A flat tryptophan on an exposed helix is an inviting thing for a binder to cover, but this one has awkward neighbors. Arginine, histidines and glutamates crowd around it, and a nearby loop adds more acid and a proline. A binder has to lay something nonpolar against the ring while placing its own charges and hydrogen bonds so that they match the surroundings.

The target is a YCII-related domain-containing protein from Streptomyces, and the binder is a nanobody, a small single-domain antibody that reaches its target mainly through three loops, CDR1 to CDR3. Every structure and every outcome below was computed, judged at the modelled interface, and not measured in a lab. Residues are numbered sequentially along each chain as shown.

The target sequence: MRLVYVAMTCKAAKPVTDPEVVNSALRWADHEHGALEHARIHMSRTGACAVLFINSRAPADAQDYCRKLVIQALDGEPALAGWSLSECTPLPSL

The starting nanobody, which served as the first template: EVQLVESGGGVVQPGGSLRLSCVASRINFRISSMAWYRQTPGNQRDWLATINRHGRPKYADSVKGRFTVSRDNAKNTVYLQMNSLRPEDTALYYCRDDNHNYWGQGTLVTVSS

In the starting model, all three loops gather around the target's W28. S33 in CDR1 and T50, N52, R56 and K58 in CDR2 all rest against it. Around that center, the binder's I31 covers the target's E20 and V21, R53 and H54 reach E77, and D98 and N99 in CDR3 hold the helix near R27, N23 and E20.

Round one brought P57L, in CDR2. P57 made only slight contact with the target's W28, but it sits between two residues that do much more, R56 and K58. The mutation is predicted to weaken binding, so the template stayed as it was. L57 touched W28 no more than proline had, while N52 lost its hydrogen bond to the backbone of G76 and R56 lost both a backbone hydrogen bond to W28 and a salt bridge with D75. Proline is rigid, and losing it may have let this stretch of loop shift.

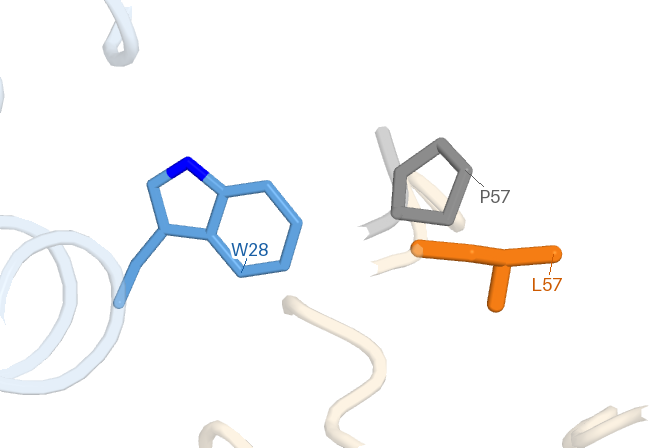
P57L on the binder, with the old side chain in gray, the new one in orange and the target's W28 in blue. In every panel, a dashed line is a polar contact in that particular model; the description keeps to bonds found in a majority of the models.

Round two turned to CDR1 with S33K. S33 is a small residue lying against the target's W28. Putting lysine there is predicted to weaken binding severely, and the template was kept. The model could not settle on a trustworthy arrangement of the two proteins, so there are no new contacts to interpret. A long, charged side chain probably does not fit where a small one had sat against an aromatic ring.

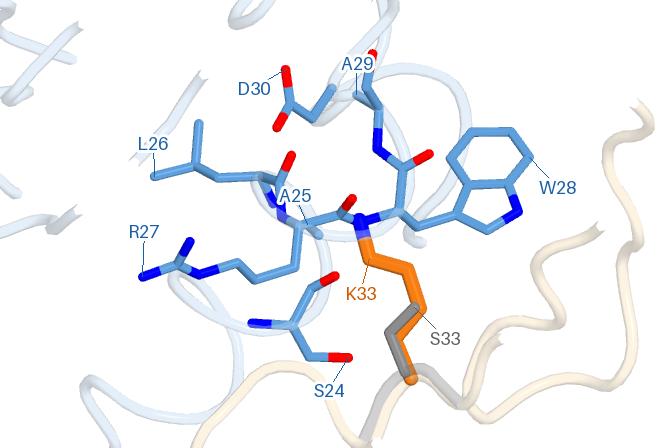
S33K laid onto the earlier design's pose, near the target's R27, W28 and neighboring helix residues.

Round three tested R56E. R56 lay against the target's W28, gave it a backbone hydrogen bond and formed a salt bridge with D75. Reversing its charge is predicted to weaken binding, and the template did not change. E56 still rested on W28, but the backbone hydrogen bond and the salt bridge were gone, along with hydrogen bonds from N52 to the backbone of G76 and from K58 to the backbone of A29. A likely reason is charge: glutamate would repel D75, where arginine attracted it.

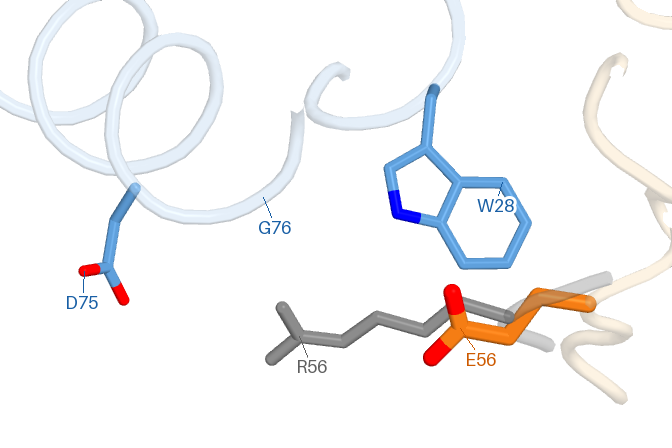
R56E on the binder, with the target's W28, D75 and G76.

Round four went back to position 57 with P57F, again replacing a proline that only grazed the target's W28. This time the model expects binding to weaken greatly, and the template held. Despite its size and aromatic ring, F57 gained no real hold on W28. R56 picked up a hydrogen bond to the backbone of G76 but lost its backbone hydrogen bond to W28 and its salt bridge with D75, and N52 lost its own bond to G76. As with leucine, the cost seems to fall on the neighbors, which fits a structural role for proline.

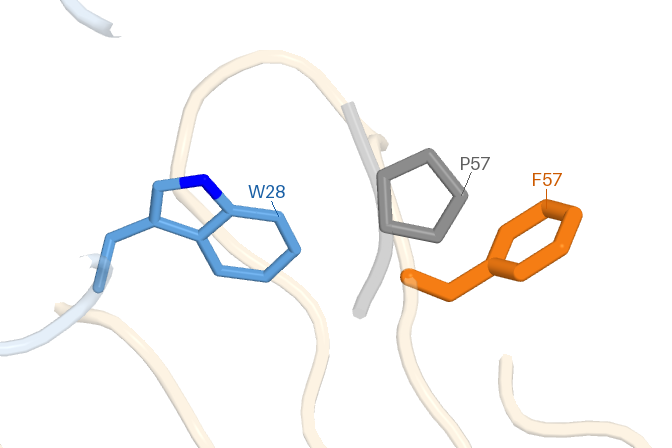
P57F on the binder, beside the target's W28.

Round five moved to CDR3 with H100Y. H100 sat at the edge of the interface, just reaching the target's E20. Predicted binding came out about the same, so the template was not replaced. Y100 did lie more fully against E20, but contact with a charged, probably water-exposed side chain may be worth little.

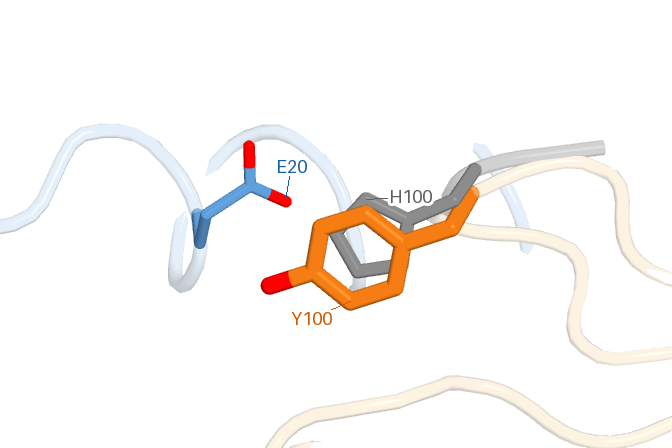
H100Y on the binder, next to the target's E20.

Round six paired S33V with T50A. Both old residues, one in CDR1 and one in CDR2, rested on the target's W28. Together the mutations are predicted to strengthen binding, and both were carried into a new template. V33 touched S24 and R27 as well as W28, A50 stayed on W28, and N101 gained a hydrogen bond to the backbone of E37. The gain came even though N52 lost its bond to G76, R56 its salt bridge with D75, and K58 its bond to the backbone of A29. Valine's extra nonpolar surface against the tryptophan is a plausible contributor, but this round cannot separate the two mutations.

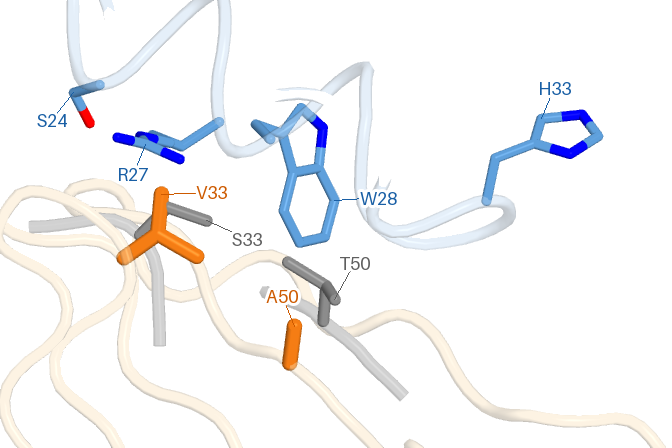
S33V + T50A on the binder, around the target's S24, R27, W28 and H33.

Round seven tried N52S in CDR2. In the new template N52 no longer bonded to G76 and simply lay against the target's W28. The swap is predicted to make almost no difference, and N52 stayed. S52 rested on W28 too, so one small polar residue seems to have stood in for another.

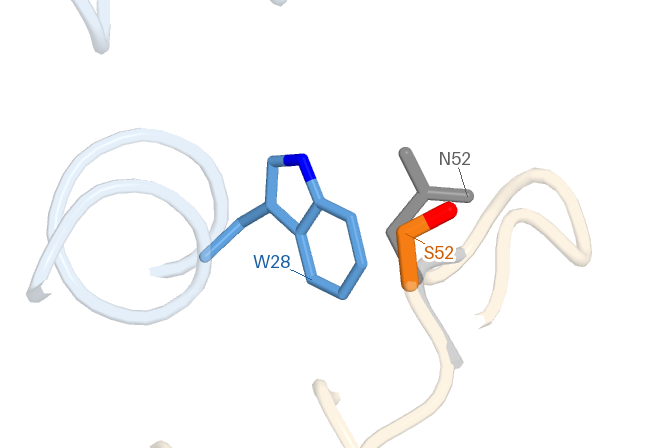
N52S on the binder, against the target's W28.

Round eight joined K58L in CDR2 to D98H in CDR3. K58 lay along the target's W28, while D98 held R27 through a backbone hydrogen bond. The pair is predicted to weaken binding, leaving the template in place. L58 covered both W28 and H31, but H98 lost the backbone bond and only brushed R27, D30 and H31, and V33 came away from S24. The lost anchor at R27 may outweigh the added contact from leucine, though the two mutations were not tested apart.

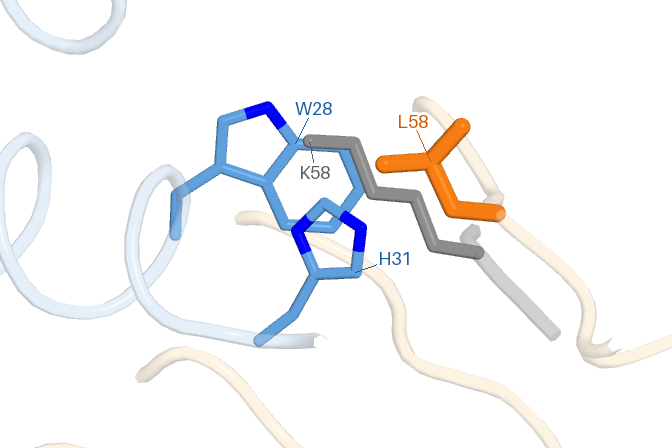
K58L on the binder, from the round that also carried D98H, near the target's W28 and H31.

Round nine combined R53V with N101E. R53 in CDR2 touched the target's V21 and formed a salt bridge with E77, and N101 in CDR3 bonded to the backbone of E37. Overall, predicted binding barely moved, and the template stayed. V53 made only slight contact with S24 and E77, while E101 formed a salt bridge with R27 and a hydrogen bond to H38. One salt bridge was lost and another gained, which may be why the pair came out even.

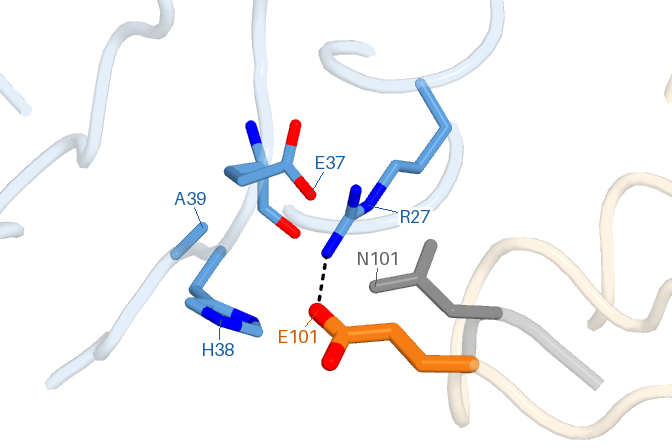
N101E on the binder, from the round that also carried R53V, near the target's R27, E37, H38 and A39.

Round ten replaced the same lysine with an acid, K58D. K58 had been lying against the target's W28. This mutation is predicted to strengthen binding, and D58 joined the template. It kept contact with W28, reached H31 and formed a hydrogen bond with it, while the framework residue W47 came to rest on E32. D58 also sits near E32, an unfavorable pairing of like charges, and V33 lost its contact with S24. The polar link to H31 probably more than makes up for both.

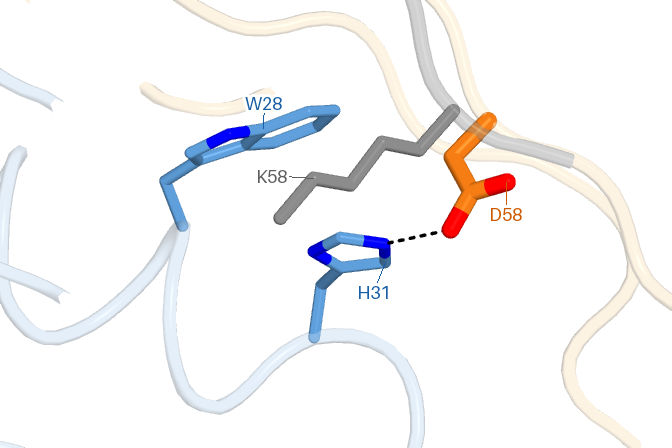
K58D on the binder, with the target's W28 and H31.

Round eleven paired N52W with D98Q. N52 lay on the target's W28, and D98 touched R27 and gave it a backbone hydrogen bond. Together they are predicted to weaken binding drastically, so neither was kept. On paper the contacts look richer: W52 touched A25, W28, G76 and E77 and bonded to S24, while Q98 kept its backbone bond and rested on H31. The contacts don't explain the loss. Tryptophan's bulk may strain the loop, but the round does not show which mutation did the harm.

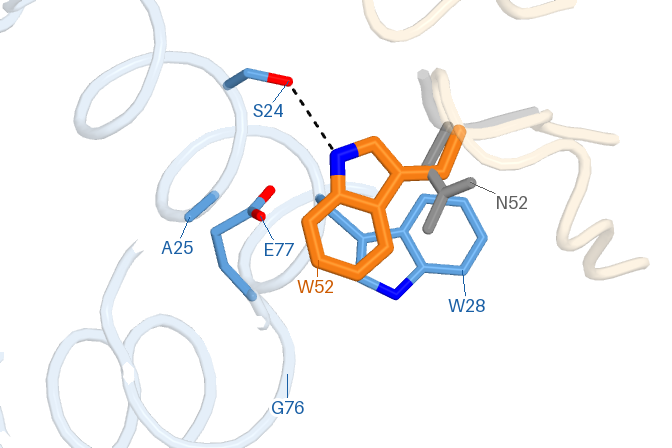
N52W on the binder, from the round that also carried D98Q, among the target's S24, A25, W28, G76 and E77.

Round twelve tried D98L by itself. D98 was still touching the target's R27 and holding it with a backbone hydrogen bond. The change is predicted to strengthen binding, and L98 entered the template. The backbone bond survived, the side chain now lay against H31, and N99 added a backbone hydrogen bond to R27 while losing its bond to E20. Leucine's nonpolar side chain may simply be better suited to being covered at this spot than a charged one.

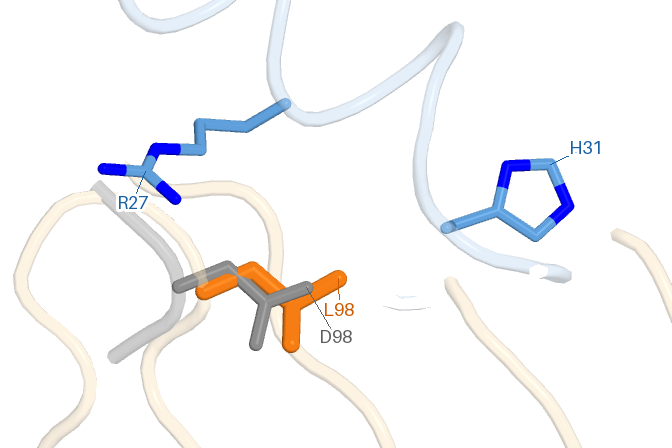
D98L on the binder, with the target's R27 and H31.

Round thirteen changed the next residue along, N99F. N99 made backbone hydrogen bonds to the target's N23 and R27 and lay against S24 and R27. Phenylalanine here is predicted to weaken binding very strongly, and the template was unchanged. F99 touched E20, N23 and S24, but both backbone bonds disappeared, as did the bond from H100 to E20. A large aromatic side chain probably pushes the loop out of the position those bonds need.

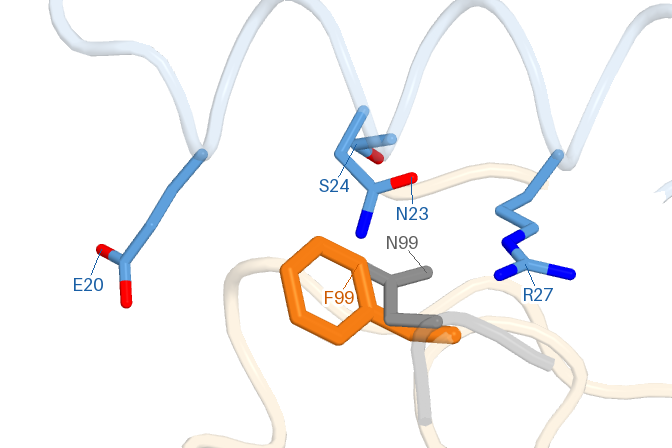
N99F on the binder, near the target's E20, N23, S24 and R27.

Round fourteen put N52Q together with L98Y. N52 rested on the target's W28, and L98 lay on H31 with its backbone bonded to R27. A large loss of binding is predicted, and the template remained. Q52 stayed on W28 and bonded to the backbone of G76, and Y98 kept its backbone bond while touching both R27 and H31. Only H54's contact with E77 was lost, which is too little to account for such a drop, and the two mutations can't be told apart here.

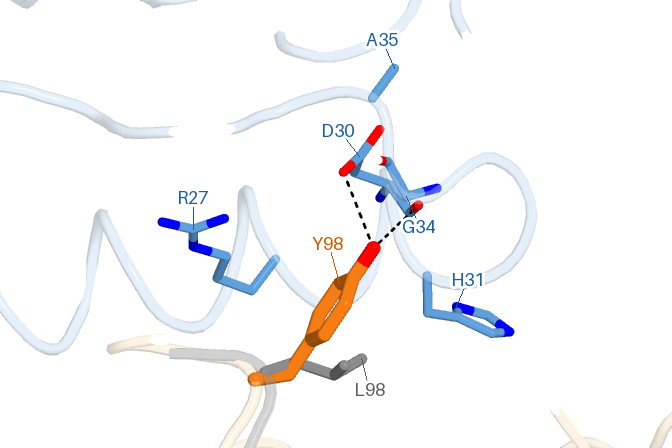
L98Y on the binder, from the round that also carried N52Q, near the target's R27, D30, H31, G34 and A35.

Round fifteen returned CDR1 to its original residue with V33S. V33 was touching the target's S24, R27 and W28. The reversal is predicted to weaken binding sharply, so valine stayed. S33 touched only W28, I31 came away from V21, and L98 lost its backbone bond to R27. This happened even as Y37, R56 and N99 gained polar contacts with H31, D75 and S24. Valine's nonpolar contact appears to matter more in this template than those added bonds.

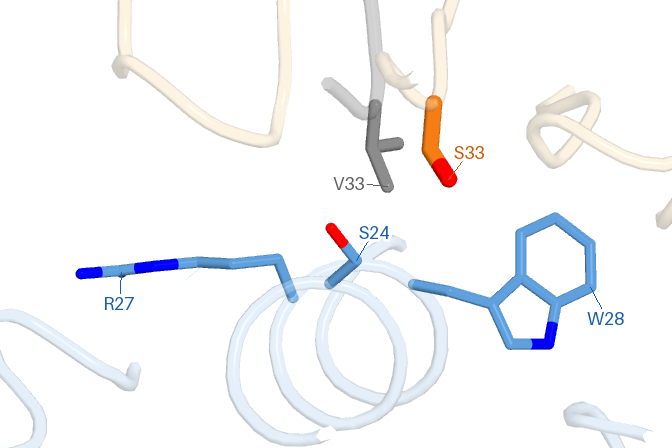
V33S on the binder, with the target's S24, R27 and W28.

Round sixteen combined R56G with D58T. R56 lay across the target's W28, and D58 touched W28 and H31 and bonded to H31. Together they are predicted to weaken binding by a wide margin, and the template was retained. G56 hardly reached W28, and T58 still touched W28 and H31 but without the hydrogen bond. Losing arginine's long side chain and aspartate's polar link could each hurt, and the round does not divide the blame.

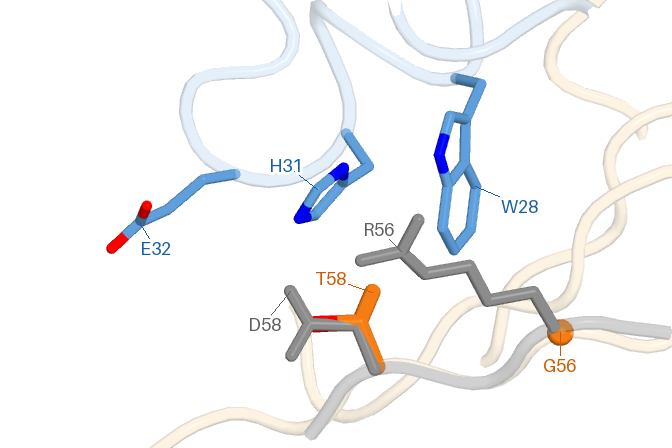
R56G + D58T on the binder, near the target's W28, H31 and E32.

Round seventeen tested L98Y without a partner. L98 lay against the target's H31, with its backbone bonded to R27. Binding is predicted to weaken, though less severely than when N52Q came with it, and leucine stayed. Y98 touched R27 and H31 and even bonded to the backbone of H31, while R96 and N101 gained contacts with G34 and E37. In exchange, H54 lost its hold on E77 and P78, and N99 lost its backbone bond to R27. The larger, more polar tyrosine may fit only by shifting its surroundings.

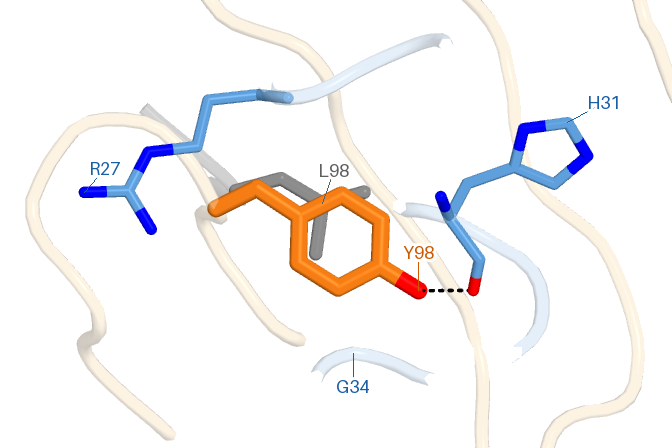
L98Y on the binder, with the target's R27, H31 and G34.

The best design is therefore the round-twelve template, which carries S33V + T50A + K58D + D98L. It is predicted to bind far more strongly than the starting nanobody, though whether it binds at all is unknown.

The best design's sequence: EVQLVESGGGVVQPGGSLRLSCVASRINFRISVMAWYRQTPGNQRDWLAAINRHGRPDYADSVKGRFTVSRDNAKNTVYLQMNSLRPEDTALYYCRDLNHNYWGQGTLVTVSS

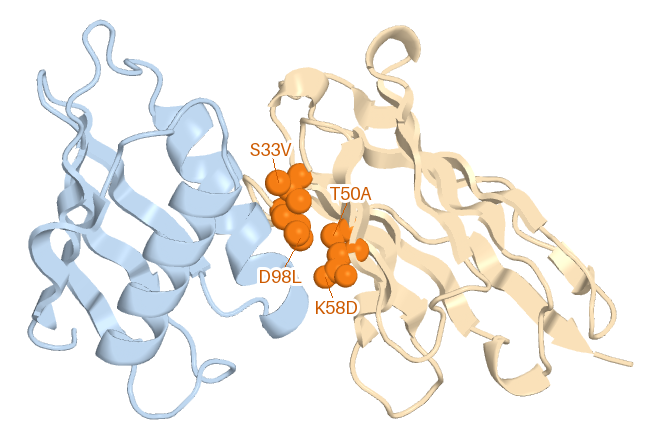
The whole complex, with the target in pale blue, the binder in pale orange and the side chains that differ from the start shown as orange spheres.

For this target, the predictions favor a binder that closes around W28 with compact, well-matched side chains. Position 33 wants a small nonpolar residue: valine did better than serine when tested alone, and lysine did very badly. Alanine at 50 fits the best design, but its own share was never isolated. Position 58 favors aspartate, which can bond to H31, over the original lysine. At 98, leucine against H31 is preferred to both aspartate and tyrosine.

Other positions seem to matter for what they already do. R56 should stay positive and long enough to cover W28, P57 should stay proline, and N99 should keep its backbone bonds to N23 and R27. Position 52 accepts asparagine or serine, while the larger tryptophan and glutamine appeared only in pairs that did badly. I31, against E20 and V21, and H54, at E77 and P78, were never mutated, so keeping them is the cautious choice.

What to avoid is bulk in the tight spots of the loops, a negative charge at 56 near D75, and counting contacts as if they were all equal. Several variants gained hydrogen bonds or touched more of the target and were still predicted to bind less well.